# Mutating a minibinder against a putative gamma-glutamylcyclotransferase

The target is a putative gamma-glutamylcyclotransferase from Rhodospirillales.

Target sequence: MFFYGTLMDSDVRQLVCGKRLDAAEPAVAQGFRRVHVEGRHYPMMLPHASGWVEGTLVRGVDAESLHRLQVYEGWEYGLHAIKVRTASGASVMAQVFLCPPHVNAHNRDWRLEQWQLRHKRAFLPKARQLMERALKTGRMPGAPVSARPRPVLASRPLRRKK

Starting binder sequence: MDFGKEIWKILAAAINNNADKDKIPPEEFYRKALRYYREARRLLRQAERDGASPRMLGFIKQVRDYIRALIKRYKESQ

Predicted complex (target, then binder):
């Protein structure tokens, strides 16, 4: 699988998958830009012919891990098979979770290191609790676990994100 | 019709064709890329008729224009 957002972080992957996935390497998705989702701390990829996205290719994702990843991304995010390029130059078909078209992009590049410094510490315990609750109830969330409601500003961004 | 699902299928196909551009004959690249371009245009017309949201229409247009840009870049590299 190819990850371009919060799942590039190994602690996030381990939390979500319930185990360490050790077969991870750098890869590039050509023809995209990685930008912030408007009003959120996580990214989306947009088509951009001259762009590229540096992400993480993870191998050996079993059916249980894939189910947990779908719970994390939510039922609205679809898997799409896209060719990515590894550091060796090999072209590999990878599954990628892609954001629904109704979600607003913010015109600002998203950076993993900035998210790790500013948001990761508060994010991890909340994500753990939400994942555990979703897995116990068997309910698939409609949106990403990372996108669970902010207390204050849901009225306008929610409509534009559907 | 789920326009979101359909436009993502078209985009993924165009991206994968472009990833193969140096491994396939130029005529195969153009045949596939022009097919995906036409499919995006047809989907746009259908979405307009069905009253899809401005954001959905904007994304379909963005994919259409992206495929056109891939074709242009390929021509320039030949």
């Amino acid at each position: 699988m190819f990850f371009y957002g919060t799942l590039m972080d190994s602690d996030v992957r381990q939390l979500v998958c319930g185990k360490r996935l050790d077969a991870a390497e750098p890869a590039v998705a050509q023809g995209f830009r990685r930008v912030h989702v408007e009003g959120r701390h996580y990214p989306m990829m947009l088509p951009h012919a001259s762009g590229w996205v540096e992400g993480t290719l993870v191998r050996g994702v079993d059916a249980e891990s894939l189910h947990r990843l779908q719970v994390y991304e939510g039922w609205e995010y679809g898997l799409h098979a896209i060719k990515v390029r590894t550091a060796s130059g090999a072209s590999v078909m990878a599954q990628v979770f892609l954001c629904p078209p109704h979600v607003n992009a913010h015109n600002r590049d998203w950076r993993l290191e900035q998210w790790q410094l500013r948001h990761k510490r508060a994010f991890l315990p909340k994500a753990r609790q939400l994942m555990e609750r979703a897995l116990k109830t068997g309910r698939m969330p409609g949106a990403p676990v990372s996108a669970r409601p902010r207390p204050v500003l849901a009225s306008r961004p929610l409509r534009r994100k559907k | 019709m789920d326009f979101g699902k359909e436009i993502w299928k078209i985009l993924a196909a165009a991206i994968n064709n472009n990833a193969d551009k140096d491994k396939i004959p130029p005529e195969e690249f153009y045949r596939k890329a022009l097919r995906y371009y036409r499919e995006a245009r047809r989907l746009l017309r259908q979405a307009e008729r069905d009253g899809a949201s401005p954001r959905m229409l904007g994304f379909i247009k963005q994919v259409r224009d992206y495929i056109r840009a891939l074709i242009k870049r390929y021509k320039e590299s030949q």

Every structure and every effect on binding described here is computed, not measured.

1. What is the verdict on N16S, in the binder's first helix? Prediction: Unfavorable, with weaker binding, so the starting design remains the incumbent, the best design so far. Binder N16 hydrogen-bonds to the backbone of target A81 and K83 and rests against target M93. The serine design cannot be placed on the target with confidence. Serine is polar too, but it is probably too short to reproduce the bonds made by the asparagine amide.

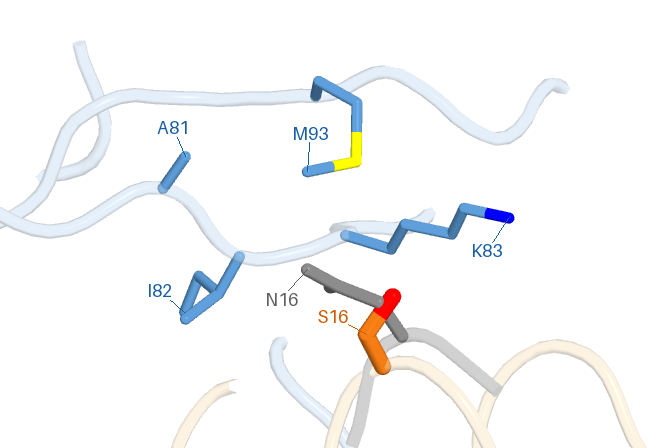
N16S beside target A81, I82, K83 and M93, with the old side chain in gray, the new one in orange and target residues in blue. Dashes in these pictures mark polar contacts in a single prediction; a bond that most other predictions lack is treated as absent in the text.

2. Does the R55Y design hold onto the target as well as the incumbent? Prediction: No, it holds on less well. R55, in the binder's third helix, lies against target H102 and hydrogen-bonds to target N104. With tyrosine, the modelled complex is uncertain. A rigid, neutral ring may be a poor substitute for a long, flexible, charged side chain beside this loop. R55 stays.

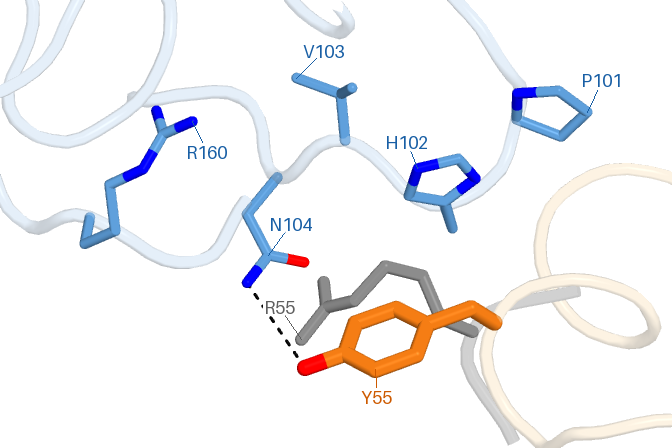
R55Y with target P101, H102, V103 and N104.

3. Only designs that improve binding are worth the budget. Does F59R qualify? Prediction: It doesn't; binding goes down. F59, in the binder's third helix, sits against target P101, a familiar pairing of an aromatic face with a proline ring. The arginine design has no dependable placement, plausibly because it trades that nonpolar face for a charge that prefers water.

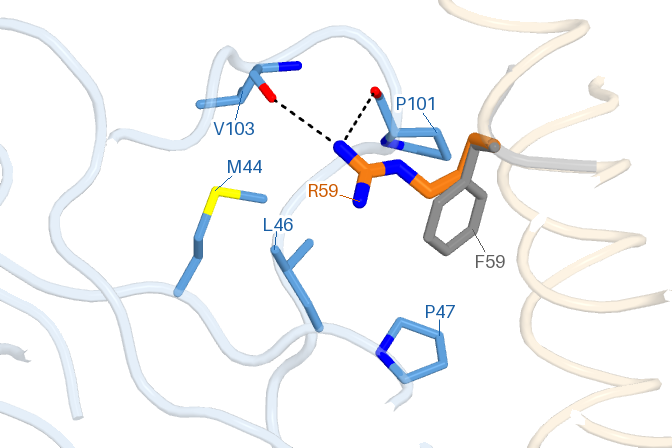
F59R with target M44, L46, P47, P101 and V103.

4. Say we put F59N into the binder. Gain, loss or no real change? Prediction: Loss. Asparagine is small and polar, with little surface to cover target P101 as the phenyl ring does, and its own contacts are unresolved. Since a neutral replacement loses as well as a charged one, the missing ring is the likelier common cause. F59 is kept.

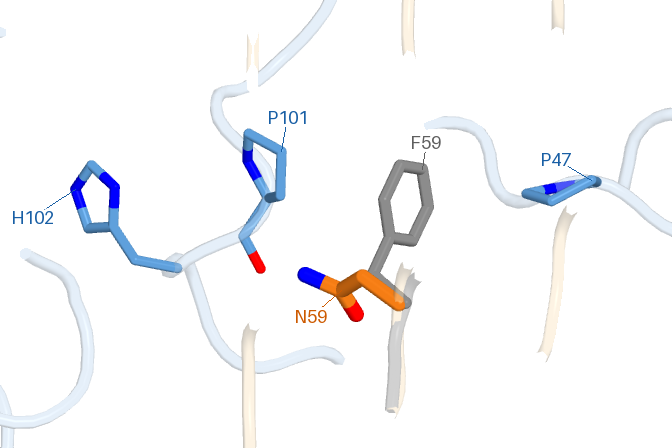
F59N laid onto the earlier design's pose, with target P47, P101 and H102.

5. Does the G4R design bind more tightly or more loosely than the incumbent? Prediction: More loosely. G4, early in the binder's first helix, only grazes target P101, and with arginine no reliable arrangement of the two chains emerges. Glycine has little contact to lose, so the long side chain may instead crowd the target loop, though the contacts do not establish this.

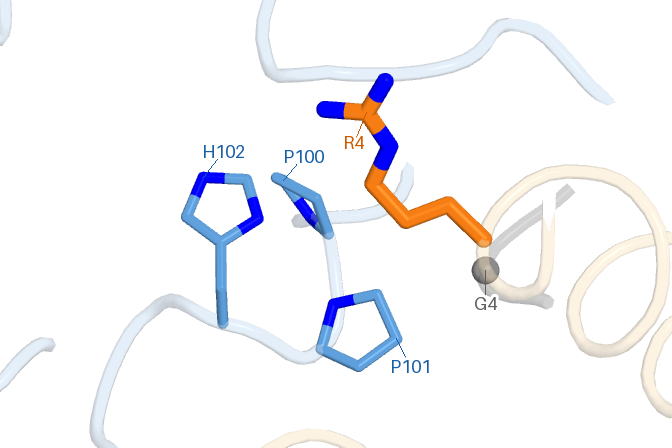
G4R with target P100, P101 and H102.

6. With A69D, is binding tightened or loosened? Prediction: Tightened, by the look of it, and this design becomes the incumbent. Position 69, in the binder's third helix, just brushes target A49 whether it holds alanine or aspartate, so the contacts do not explain the gain. One possibility is that a negative charge steadies the helix by pairing with binder K72 or R73, a turn away.

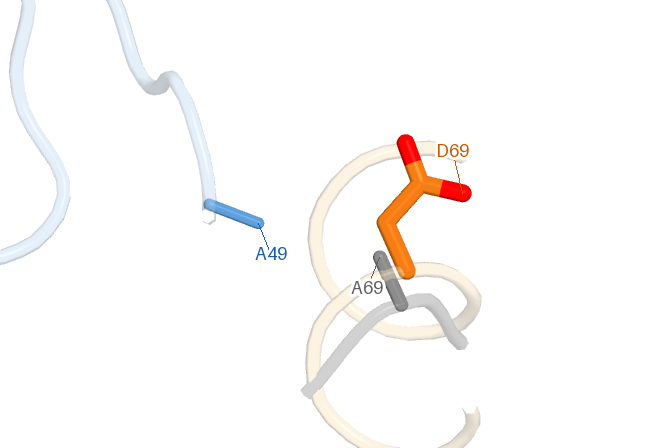
A69D with target A49.

7. What is the verdict on Q62Y, added to the A69D incumbent? Prediction: Unfavorable, with weaker binding. Q62, in the binder's third helix, leans on target P47. The tyrosine design gives no trustworthy picture of the complex, so there are no new contacts to compare and the cause of the loss is unclear. The incumbent still carries A69D alone.

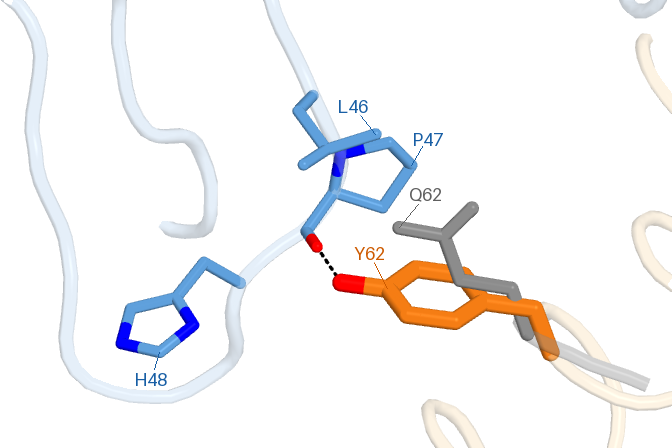
Q62Y with target L46, P47 and H48.

8. Does the R73M design hold onto the target as well as the incumbent? Prediction: Yes, and even better, making A69D/R73M the incumbent. At this position, late in the binder's third helix, arginine and methionine both lie against target A49 and S50. Neither partner offers a negative charge, so methionine may supply similar packing without the cost of partly shielding a charged group from water.

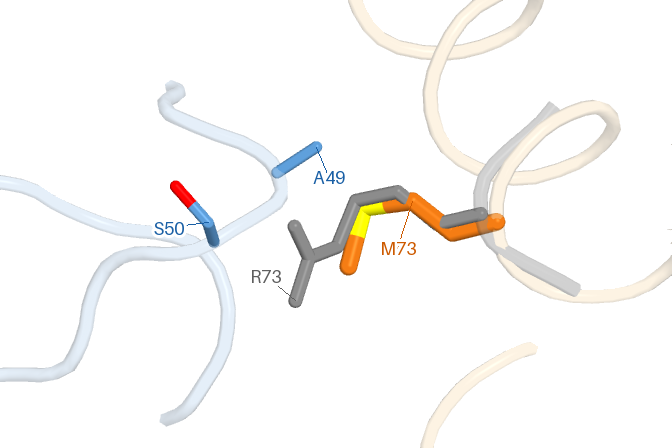
R73M with target A49 and S50.

9. If the budget covers only improvements in binding, does N16F qualify? Prediction: It doesn't; binding drops sharply. The amide of binder N16 bonds to the backbone of target A81 and K83, whereas a phenyl ring has no comparable donor or acceptor. The design finds no convincing position on the target. Any nonpolar contact available at target M93 apparently cannot make up for those bonds.

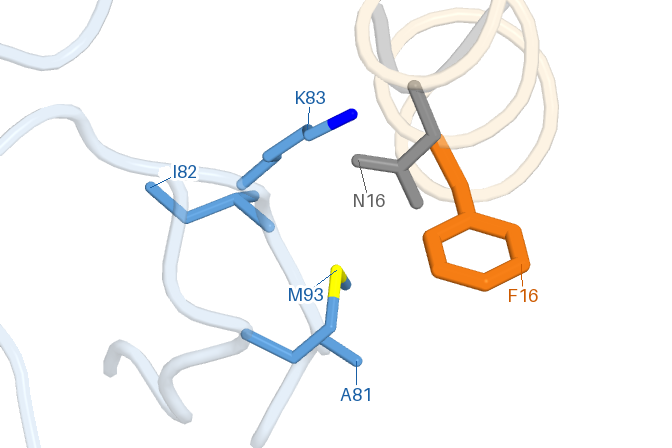
N16F with target A81, I82, K83 and M93.

10. Suppose the binder carries R55V. Gain, loss or no real change? Prediction: A large loss. Arginine reaches target H102 and N104, while the valine design leaves the binding geometry in doubt. Valine is short, cannot hydrogen-bond through its side chain and is less suited to helices. Taken with R55Y, this suggests that the site benefits from arginine's mix of reach, flexibility and polarity.

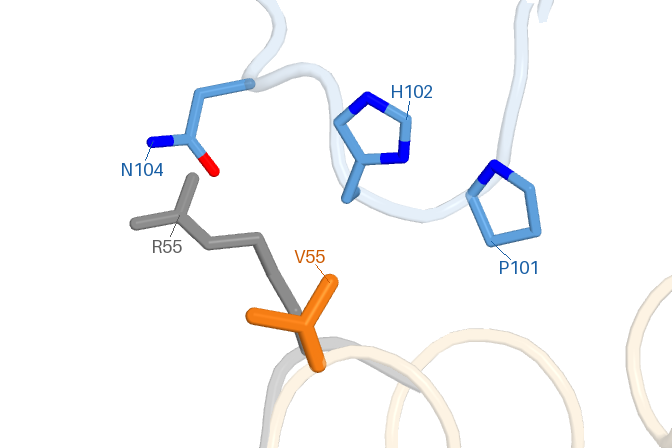
R55V with target P101, H102 and N104.

11. Would you expect the K72R design to bind more tightly or more loosely than the incumbent? Prediction: Neither; it binds about as well. Position 72 is in the binder's third helix, but neither lysine nor arginine makes a lasting contact with the target. Exchanging one positive side chain for another there presumably leaves the interface alone, and K72 is retained.

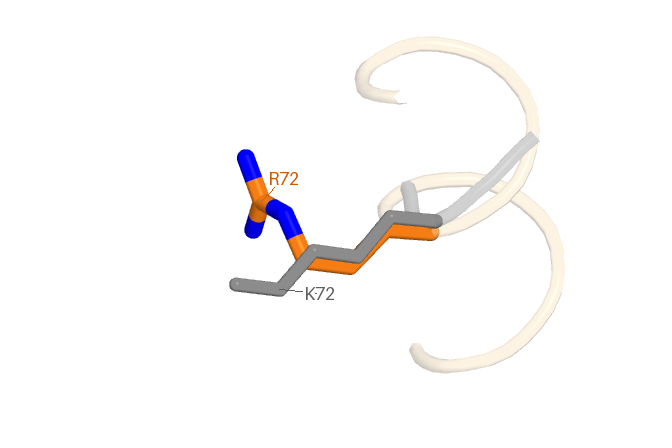
K72R, with no target residue near enough to be drawn.

12. With D50E, is binding tightened or loosened? Prediction: Seemingly neither. D50 belongs to the binder's second helix and has no consistent partner on the target, nor does the glutamate that replaces it. A slightly longer side chain of the same charge seems to matter little away from the interface. The mutation is not carried forward.

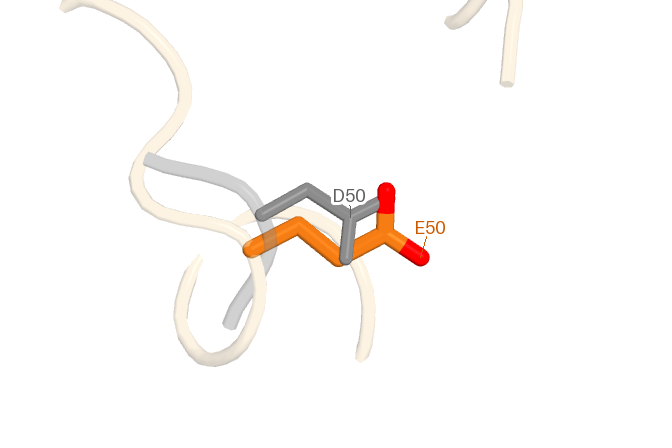
D50E, with no target residue near enough to be drawn.

13. What is the verdict on N16W? Prediction: Strongly unfavorable, with far weaker binding. Binder N16 fits closely against the target strand that holds A81 and K83, and the tryptophan design cannot be reliably positioned. The indole has a hydrogen-bond donor, but it is set in a large, rigid ring system that probably cannot meet the backbone as a compact amide does.

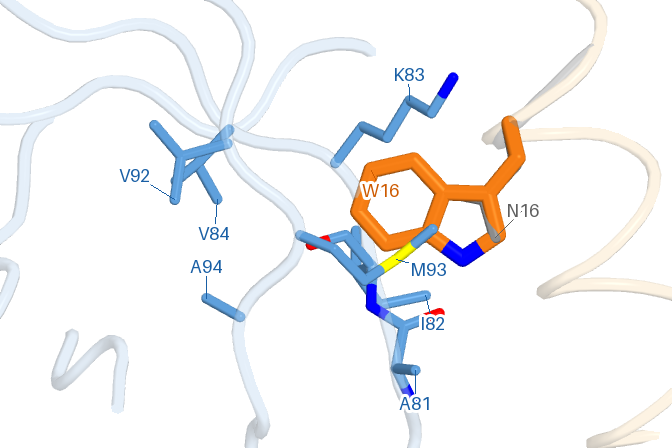
N16W laid onto the earlier design's pose, with target residues including A81, I82, K83 and M93.

14. Does the N16Q design hold onto the target as well as the incumbent? Prediction: No, it holds on far less well, and its placement is uncertain. Glutamine keeps the amide that asparagine presents to the backbone of target A81 and K83, but moves it out by one methylene group. With serine, phenylalanine and tryptophan also losing, the site appears to need both the amide and its exact reach. N16 stays.

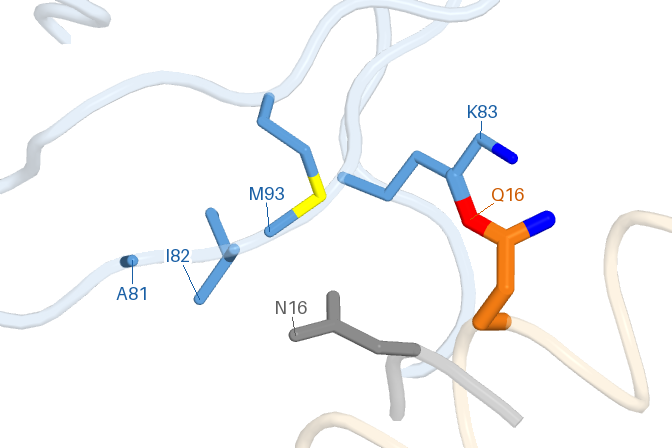
N16Q with target A81, I82, K83 and M93.

15. With a budget reserved for better binding, does Q62Y qualify when added to A69D/R73M? Prediction: It qualifies; binding rises greatly, and A69D/R73M/Q62Y becomes the incumbent. In this background, binder Q62 only skims target L46 and P47. Tyrosine packs against both, reaches target P101 and hydrogen-bonds to the backbone of target P47. Elsewhere, binder W8 gains contact with target C99 and P100, and binder N16 with target I82, while binder M56 loses touch with target P101. The ring probably helps by bridging two stretches of the target. The same mutation loses in design 7, which differs only in lacking R73M, so its effect may depend on background. The contacts do not show how, and variability in the predictions could also contribute.

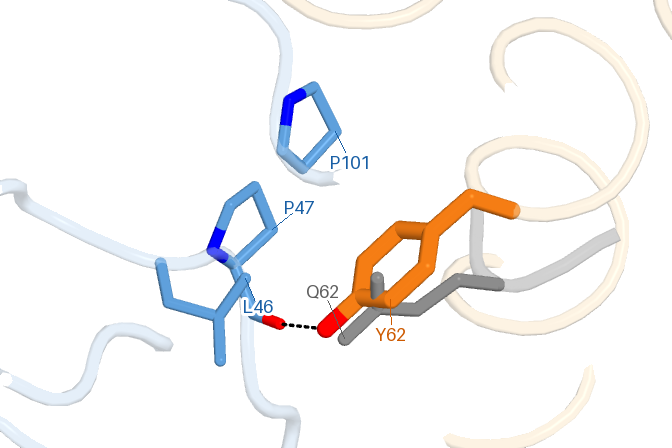
Q62Y with target L46, P47 and P101.

16. Say we build G58Y into the binder. Gain, loss or no real change? Prediction: No real change, so G58 is kept. Glycine at this point in the binder's third helix scarcely meets target H102, whereas tyrosine settles against target P101 and H102. The added packing brings no clear computed benefit, perhaps because the cost of holding a large side chain in place offsets it.

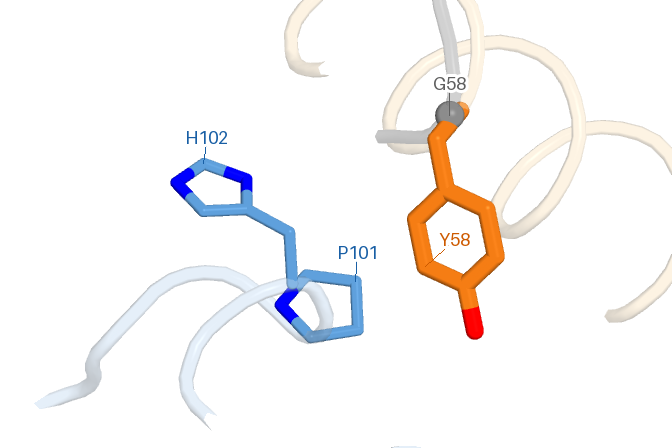
G58Y with target P101 and H102.

17. Does the A19W design bind more tightly or more loosely than the incumbent? Prediction: Far more loosely. A19, in the binder's first helix, nestles against target K83, and its backbone hydrogen-bonds to target R85. With tryptophan, no well-defined complex is found. The helix seems to approach the target too closely here to make room for so much bulk, and A19 remains.

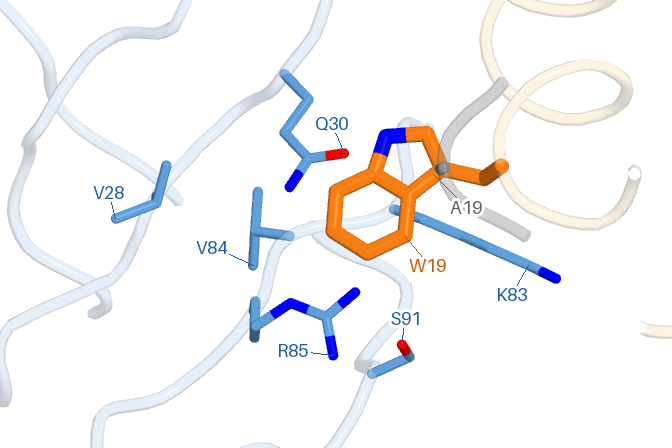
A19W with target residues including Q30, K83, R85 and S91.

The best design overall is Q62Y/A69D/R73M. It is predicted to bind far better than the starting design, and its interface is modelled with confidence.

Final binder sequence: MDFGKEIWKILAAAINNNADKDKIPPEEFYRKALRYYREARRLLRQAERDGASPRMLGFIKYVRDYIRDLIKMYKESQ

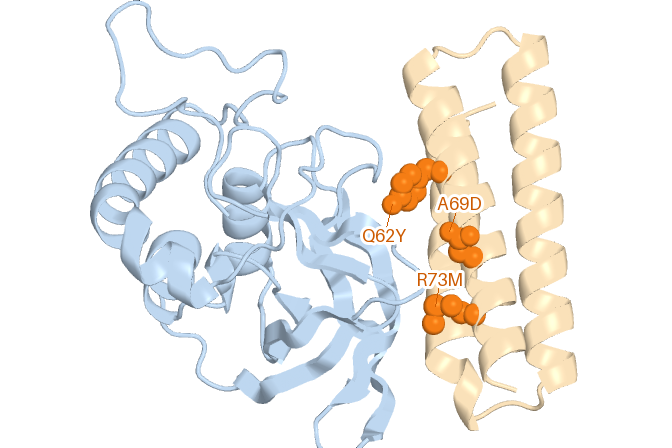
The whole final complex, with the target in pale blue, the binder in pale orange and the side chains changed by Q62Y/A69D/R73M as orange spheres.

What does this target want from a binder? Along the binder's first helix, the predictions favor a close fit to the target strand running from H80 to R85. Binder position 16 needs asparagine to bond to that strand's backbone, and position 19 suits a small residue such as alanine. Nonpolar packing comes from binder W8 on target H80, L98, C99 and P100, binder L11 on target P47, and binder I15 on target F32 and I82. Binder D20 and D22 form salt bridges with target K83 and R85, respectively. These nonpolar and acidic residues are not varied here, so their roles rest on modelled contacts alone.

Along the binder's third helix, the predictions favor aromatic rings against the target's proline-bearing loops. Binder F59 covers target P100 to H102, while binder Y62 and Y66 combine packing with hydrogen bonds to the backbone of target P47 and G31, respectively. Arginine is preferred at binder position 55, beside target H102. Near target A49, methionine is preferred to arginine at binder position 73, and aspartate to alanine at 69. The benefit of binder Y62 appears only with both of these present, so the three are best kept together.

The predictions argue against replacing binder N16, even with glutamine, putting polar residues in place of F59, exchanging R55 for tyrosine or valine, and introducing large side chains at binder positions 4 and 19. Little is expected from conservative mutations away from the interface, or from an extra ring at binder position 58.